# Side-chain swaps in a minibinder against a DUF4326 domain-containing protein

Target, a DUF4326 domain-containing protein: MSSTEPRLLNARKVGRPNGPVYIGRPSEWGNPFEAGRDGTRDEVIDKFEVWFRSDPGRVARAKRLLKGKDLLCWCAPKRCHGEVLLRIANEE

Starting minibinder, 85 residues: SDEAFDNLFFRFAEAADKHMKSFTAIYNRYAKKAKYPAEAAKNAVKEIMGTFLGVDASKVSDASIEEMADFLMEEIEDYEKKLNQ

The predicted pose of the binder on its target:
């Protein structure tokens, strides 16, 4: 195995290869909170985590579909909700 | 479709690389009258799609515009940093 852990990748740099899951809007994994409306960038990421974890079905679905997979967004390596998804899908 | 949105986003990002001075100016014009930054960014994205990409914003989903707006705000922040170096 050449890869040790799933990573958050930037689609601008790697495109849309097979394997990684796109997690930006309008996908189901998109952050429903908008920076500059619902808070600062950091605040909307924190809101995303609280909201995401509030529904056990949502968490279970993330573990089923995202565990072990690289995730694809437009913002990496800047902090984004993809870091939350990586953690939720791969913890425990 | 996801492929159509990916192509639009790549075109938007490429245009940003070439035209950040113009993109920043468009954003700032909307920011003067916007209630919050995301409103200005969404309006700027809609104008940019028409002006630089020939894309009718009314045919692009709100969620896609929101994602491009987040990207635009990050790119403006980076552009402003470079100007101050």
């Amino acid at each position: 195995m050449s890869s040790t852990e799933p990573r958050l990748l930037n689609a601008r740099k790697v495109g849309r290869p097979n394997g990684p899951v796109y997690i930006g809007r309008p996908s189901e994994w998109g952050n429903p909170f908008e920076a500059g409306r619902d808070g600062t960038r950091d605040e909307v990421i924190d809101k995303f985590e609280v909201w995401f974890r509030s529904d056990p079905g949502r968490v279970a679905r993330a573990k089923r579909l995202l565990k072990g997979k690289d995730l694809l967004c437009w913002c990496a390596p800047k902090r984004c909700h993809g870091e939350v998804l990586l953690r939720i899908a791969n913890e425990e | 479709s996801d492929e159509a949105f990916d192509n639009l986003f790549f075109r938007f990002a490429e245009a940003a690389d070439k035209h950040m001075k113009s993109f920043t100016a468009i954003y700032n014009r909307y920011a003067k009258k916007a209630k919050y930054p995301a409103e200005a960014a969404k309006n700027a994205v809609k104008e940019i799609m028409g002006t630089f990409l020939g894309v009718d914003a009314s045919k692009v989903s709100d969620a896609s515009i929101e994602e491009m707006a987040d990207f635009l705000m990050e790119e403006i922040e980076d552009y402003e940093k470079k100007l101050n170096q």

The site consists largely of loops and is rich in basic residues. Binder helix 1 lies against target Arg12, Arg16, Pro26 and Trp74, while helix 2 meets the target loop from Glu34 to Arg37. Helix 3 presents acidic side chains to target Arg25, Arg41 and Lys78.

All structures and effects on binding are computed, and none has been measured. Each mutant is compared with the parent sequence, meaning the best design up to that point.

## A38T and A63Q

With A38T and A63Q, predicted binding is reduced, and neither swap is kept. In the parent sequence, binder Ala38 makes a backbone-to-backbone hydrogen bond with target Gly36, and binder Ala63 rests on target Pro26. The mutant cannot be placed reliably. A larger side chain may crowd either close approach, but the two effects cannot be separated.

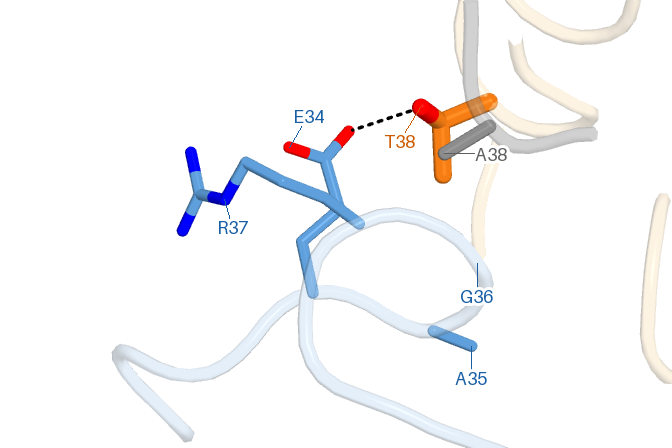
A38T near target Glu34 to Arg37, with the old side chain gray, the new one orange and target residues blue. The close-ups each come from a single predicted structure, whose polar contacts are dashed; the text follows the consensus of the predictions, so the two can differ.

## D2M and F9V

The pair D2M and F9V improves predicted binding and is carried forward. Binder Asp2 only grazes target Arg16, and Met2 is similarly peripheral, beside target Pro26 and Ser27. Val9 keeps the contact that Phe9 makes with target Trp74. Meanwhile, binder Phe10 leaves target Arg12 and gains Arg16, Tyr22 and Leu72. The smaller valine may let helix 1 settle differently, although neither swap is tested alone.

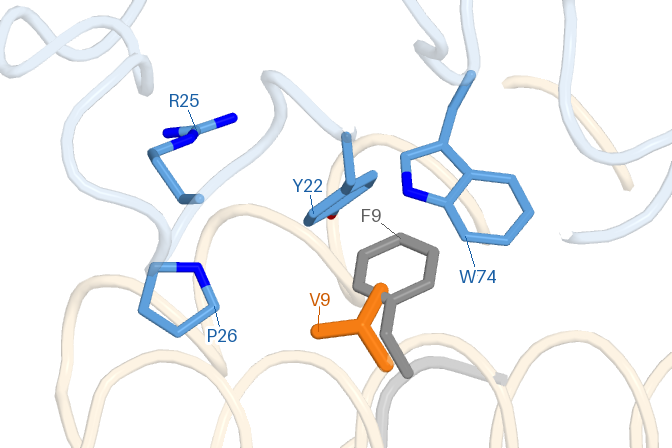
F9V near target Tyr22, Pro26 and Trp74, with the old binder overlaid on the new pose.

## E67R and E75Y

E67R with E75Y has a large negative predicted effect. In the parent sequence, binder Glu67 lies against target Gly24, Arg25 and Trp74, holding Arg25 through both a salt bridge and a hydrogen bond to its backbone. Binder Glu75 pairs with target Arg12. No dependable complex emerges for the mutant, plausibly because it removes both acids and brings a positive charge to a basic surface.

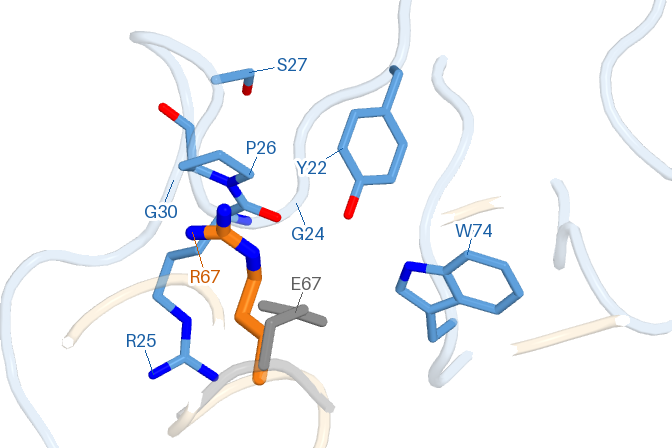
E67R overlaid on the earlier pose, near target Gly24, Arg25 and Trp74.

## D6P and F10H

Predicted binding is greatly reduced by D6P and F10H, and the mutant's placement is uncertain. Before the swaps, binder Asp6 contacts target Arg16 and Tyr22, while binder Phe10 spans target Ala11, Arg16, Tyr22, Leu72 and Trp74. Proline can disrupt a helix, and histidine is smaller and more polar than phenylalanine, so either could be responsible.

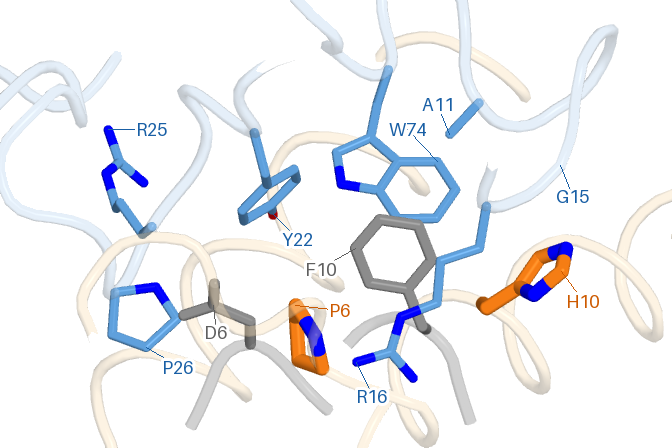
D6P and F10H near target Ala11, Arg16, Tyr22 and Trp74.

## E67H

On its own, E67H greatly reduces predicted binding. No reliable arrangement is found for the mutant, so the explanation rests on the parent sequence. A mostly neutral histidine ring probably cannot replace the binder carboxylate that engages both the side chain and the backbone of target Arg25.

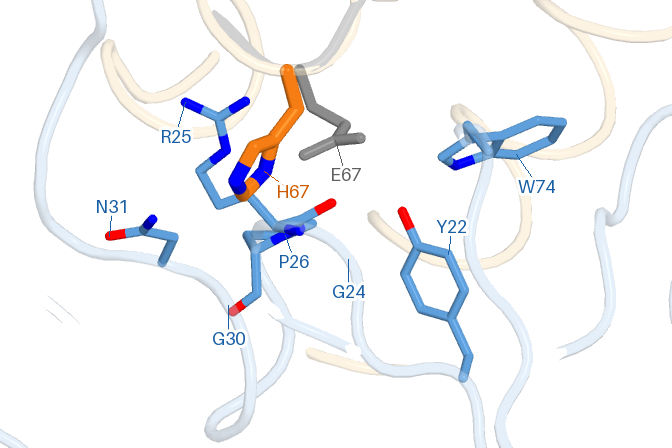
E67H overlaid on the earlier pose, near target Gly24, Arg25 and Trp74.

## E66A and E74D

The predicted effect of E66A with E74D is positive, and this mutant becomes the parent sequence. Binder Glu66 forms salt bridges with target Arg25 and Arg37 but also sits near the like charge of target Glu34. Ala66 fits against Arg25 and Glu34 without that repulsion. At binder position 74, the shorter aspartate keeps the salt bridge to target Lys78 and here loses the one to Arg41. Relief of repulsion may outweigh the lost pairings, though the gain belongs to the swaps jointly.

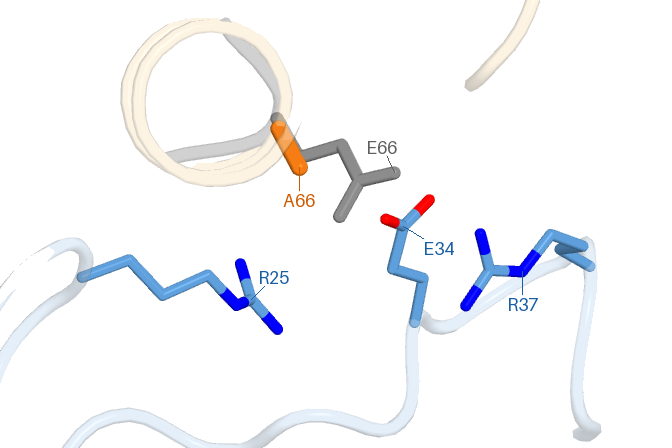
E66A beside target Arg25, Glu34 and Arg37.

## V9L and E77N

V9L and E77N together reduce predicted binding. Binder Leu9 still touches target Trp74, but binder Phe10 moves from target Arg16 and Tyr22 to Gly15. The neutral Asn77 loses the salt bridge that binder Glu77 makes with target Lys78. The cost could lie in the missing charge, the repacking of helix 1, or both.

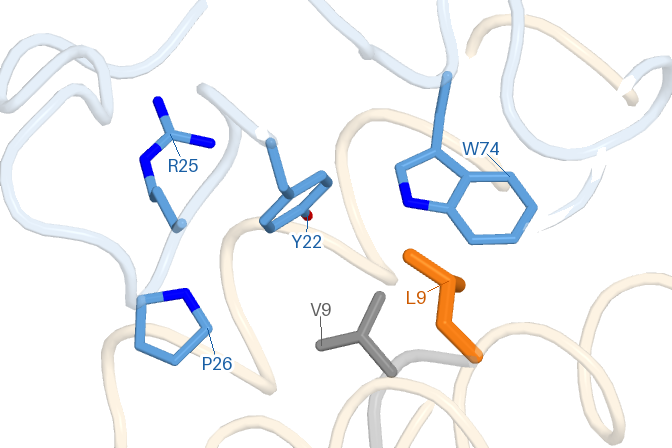
V9L near target Tyr22, Arg25, Pro26 and Trp74.

## A66R and D74W

For A66R with D74W, the predicted effect is strongly negative. Where the binder had a neutral alanine, Arg66 puts a positive charge close to target Arg25 and Arg37. The binder's new tryptophan lies against target Arg41, Cys75 and Lys78 but gives up the aspartate's salt bridge to Lys78. Added packing apparently fails to offset the poorer charge match.

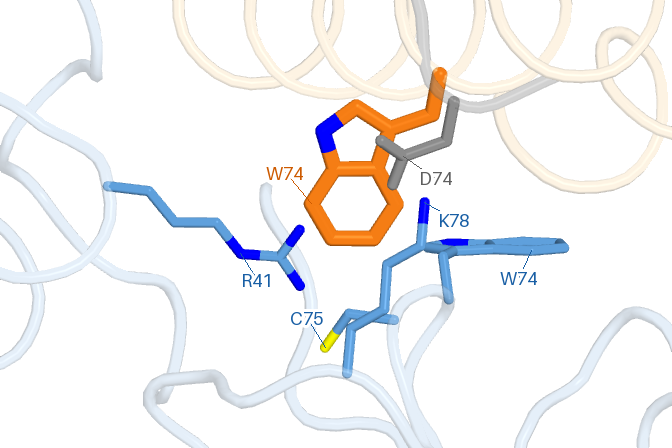
D74W among target Arg41, Trp74, Cys75 and Lys78.

## D6G and E67M

Combining D6G and E67M greatly reduces predicted binding and leaves no trustworthy model of the complex. Glycine removes the binder side chain that meets target Arg16 and Tyr22, and may loosen helix 1. Methionine roughly matches glutamate in length but cannot reproduce its polar bonds to target Arg25. Given the E67H result, that loss alone could suffice.

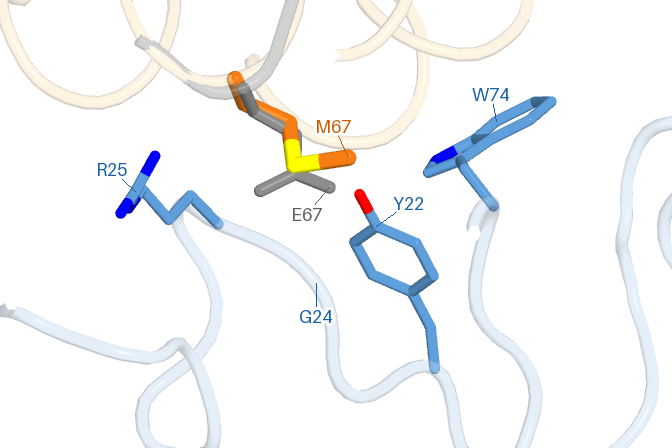
E67M near target Tyr22, Gly24, Arg25 and Trp74.

## A38N

A38N leaves predicted binding essentially unchanged and is not adopted. In this parent sequence, binder Ala38 only brushes target Ala35, and Asn38 makes similarly faint contact with target Ala35, Gly36 and Arg37. The amide seems to be accommodated without adding anything useful.

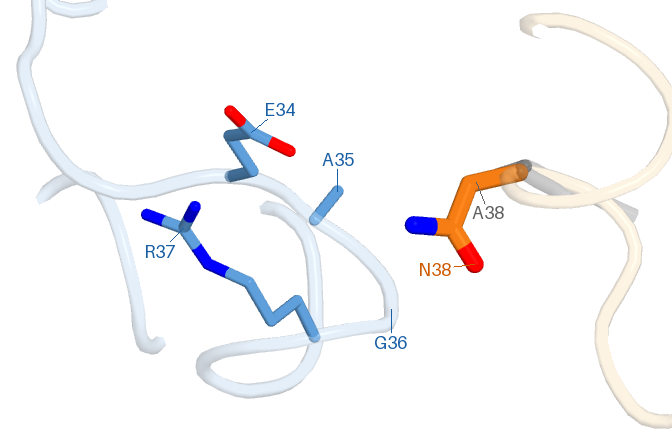
A38N beside target Glu34, Ala35, Gly36 and Arg37.

## M2Y and F5I

With M2Y and F5I, predicted binding is about the same, so the parent sequence stands. Binder Met2 rests on target Pro26 and Ser27, and binder Phe5 on Pro26, whereas neither replacement holds a steady contact. This suggests that these contacts near the start of helix 1 contribute little.

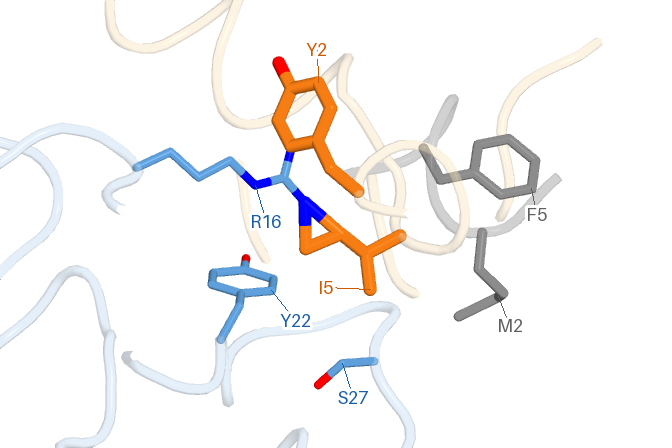
M2Y and F5I near target Arg16, Tyr22 and Ser27, with the old binder overlaid on the new pose.

## F10I and F71S

F10I with F71S has a negative predicted effect. Of the broad patch covered by binder Phe10, Ile10 retains only target Trp74. Binder Ser71 loses the contact that Phe71 makes with the same tryptophan, and the binder shifts on the target. The smaller side chains probably fill this region less well, though their separate costs are unknown.

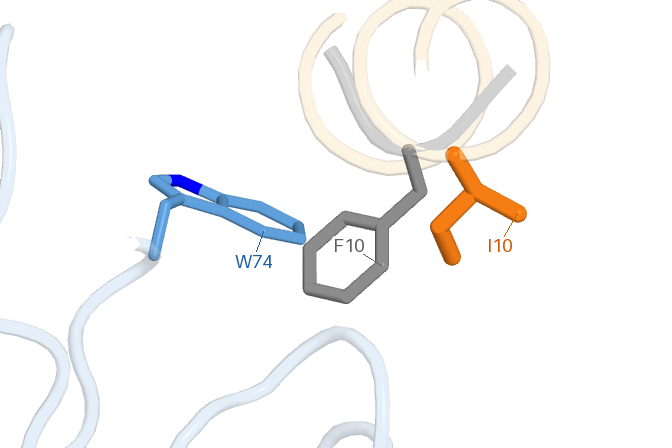
F10I against target Trp74, with the old binder overlaid on the new pose.

## K42T

Predicted binding is reduced by the single swap K42T. Binder Lys42 forms a salt bridge with target Glu34 despite lying near the positive target Arg37, while the short, neutral Thr42 has no lasting contact. The attraction appears to be worth more than the neighboring repulsion costs.

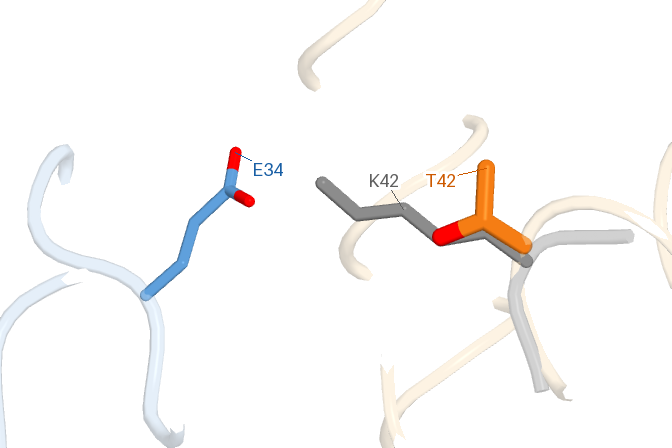
K42T opposite target Glu34.

## E67D

E67D has a large negative predicted effect, and the mutant finds no convincing position on the target. Aspartate keeps the charge of binder Glu67 but is one methylene shorter. Charge alone therefore seems insufficient: the carboxylate probably needs glutamate's reach to engage the backbone and side chain of target Arg25 together.

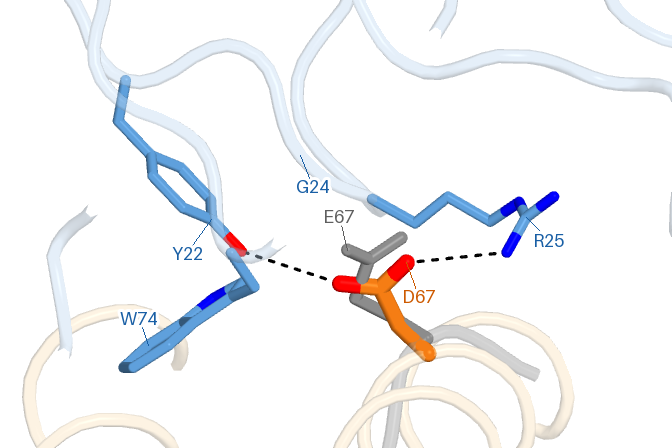
E67D near target Tyr22, Gly24, Arg25 and Trp74.

## M2E and A13T

The mutant carrying M2E and A13T shows reduced predicted binding. Binder Glu2 merely skims target Ser27, giving up the methionine's packing against Pro26 and Ser27. Binder Thr13 keeps the alanine's contact with target Trp74 and adds Arg12. Elsewhere, binder Phe10 loses target Leu72, and the salt bridge to target Lys78 passes from binder Asp74 to Asp78. These mixed changes point to no single cause.

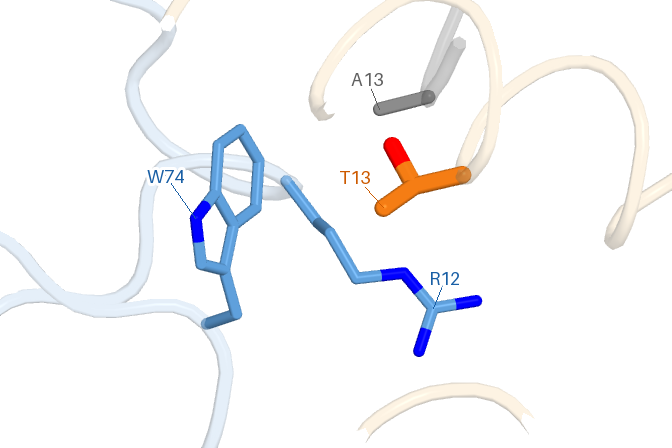
A13T beside target Arg12 and Trp74.

## D6F

D6F greatly improves predicted binding and is kept. Binder Asp6 touches target Arg16 and Tyr22, forming a salt bridge with the arginine. Phe6 gives up that bridge, keeps both contacts and extends to target Leu72 and Trp74. Binder Met2 and Phe5 also gain target Tyr22, while binder Phe10 trades target Arg16, Tyr22 and Leu72 for Gly15. An aromatic ring probably suits this largely nonpolar patch better than a carboxylate, which is costly to remove from water.

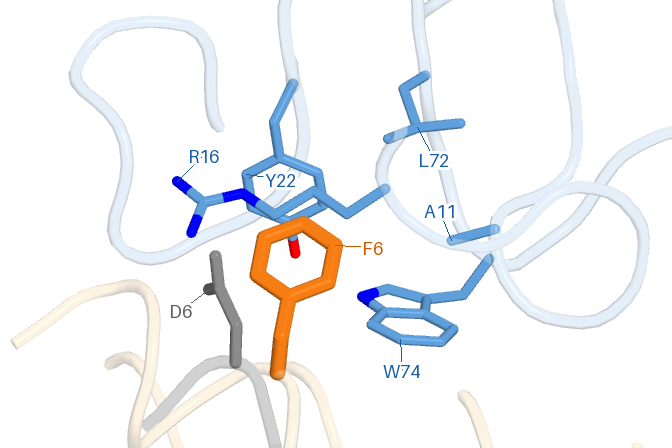
D6F near target Arg16, Tyr22, Leu72 and Trp74, with the old binder overlaid on the new pose.

## The final design and what the target favors

The best design carries D2M, D6F, F9V, E66A and E74D. Its interface is modelled with confidence, and predicted binding is greatly improved over the start.

Final sequence: SMEAFFNLVFRFAEAADKHMKSFTAIYNRYAKKAKYPAEAAKNAVKEIMGTFLGVDASKVSDASIAEMADFLMDEIEDYEKKLNQ

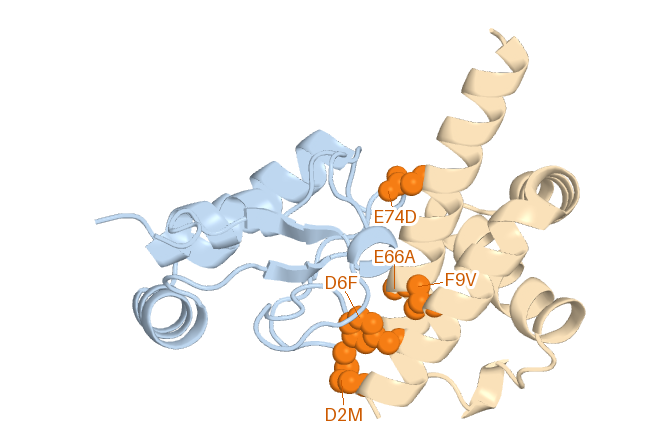
The final complex, with the target pale blue, the binder pale orange and side chains that differ from the start as orange spheres.

The predictions favor a nonpolar cluster around target Tyr22, Leu72 and Trp74. Phenylalanine at binder position 6 has the clearest support. Paired swaps also favor Phe10, Phe71 and a compact Val9, while binder positions 2 and 5 tolerate some change.

Around this cluster, the predictions favor closely matched charges. Binder position 67 calls for glutamate facing target Arg25, and even aspartate is a poor substitute. Binder Lys42 complements target Glu34, and acids at binder positions 74 and 77 suit target Arg41 and Lys78. On paired evidence, binder position 66, which faces mixed charges, does best small and neutral.

The changes to avoid, as modelled, are replacing binder Glu67, removing the charge of binder Lys42, adding positive charge near target Arg25 and Arg37, and shrinking the aromatic side chains at binder positions 6, 10 and 71.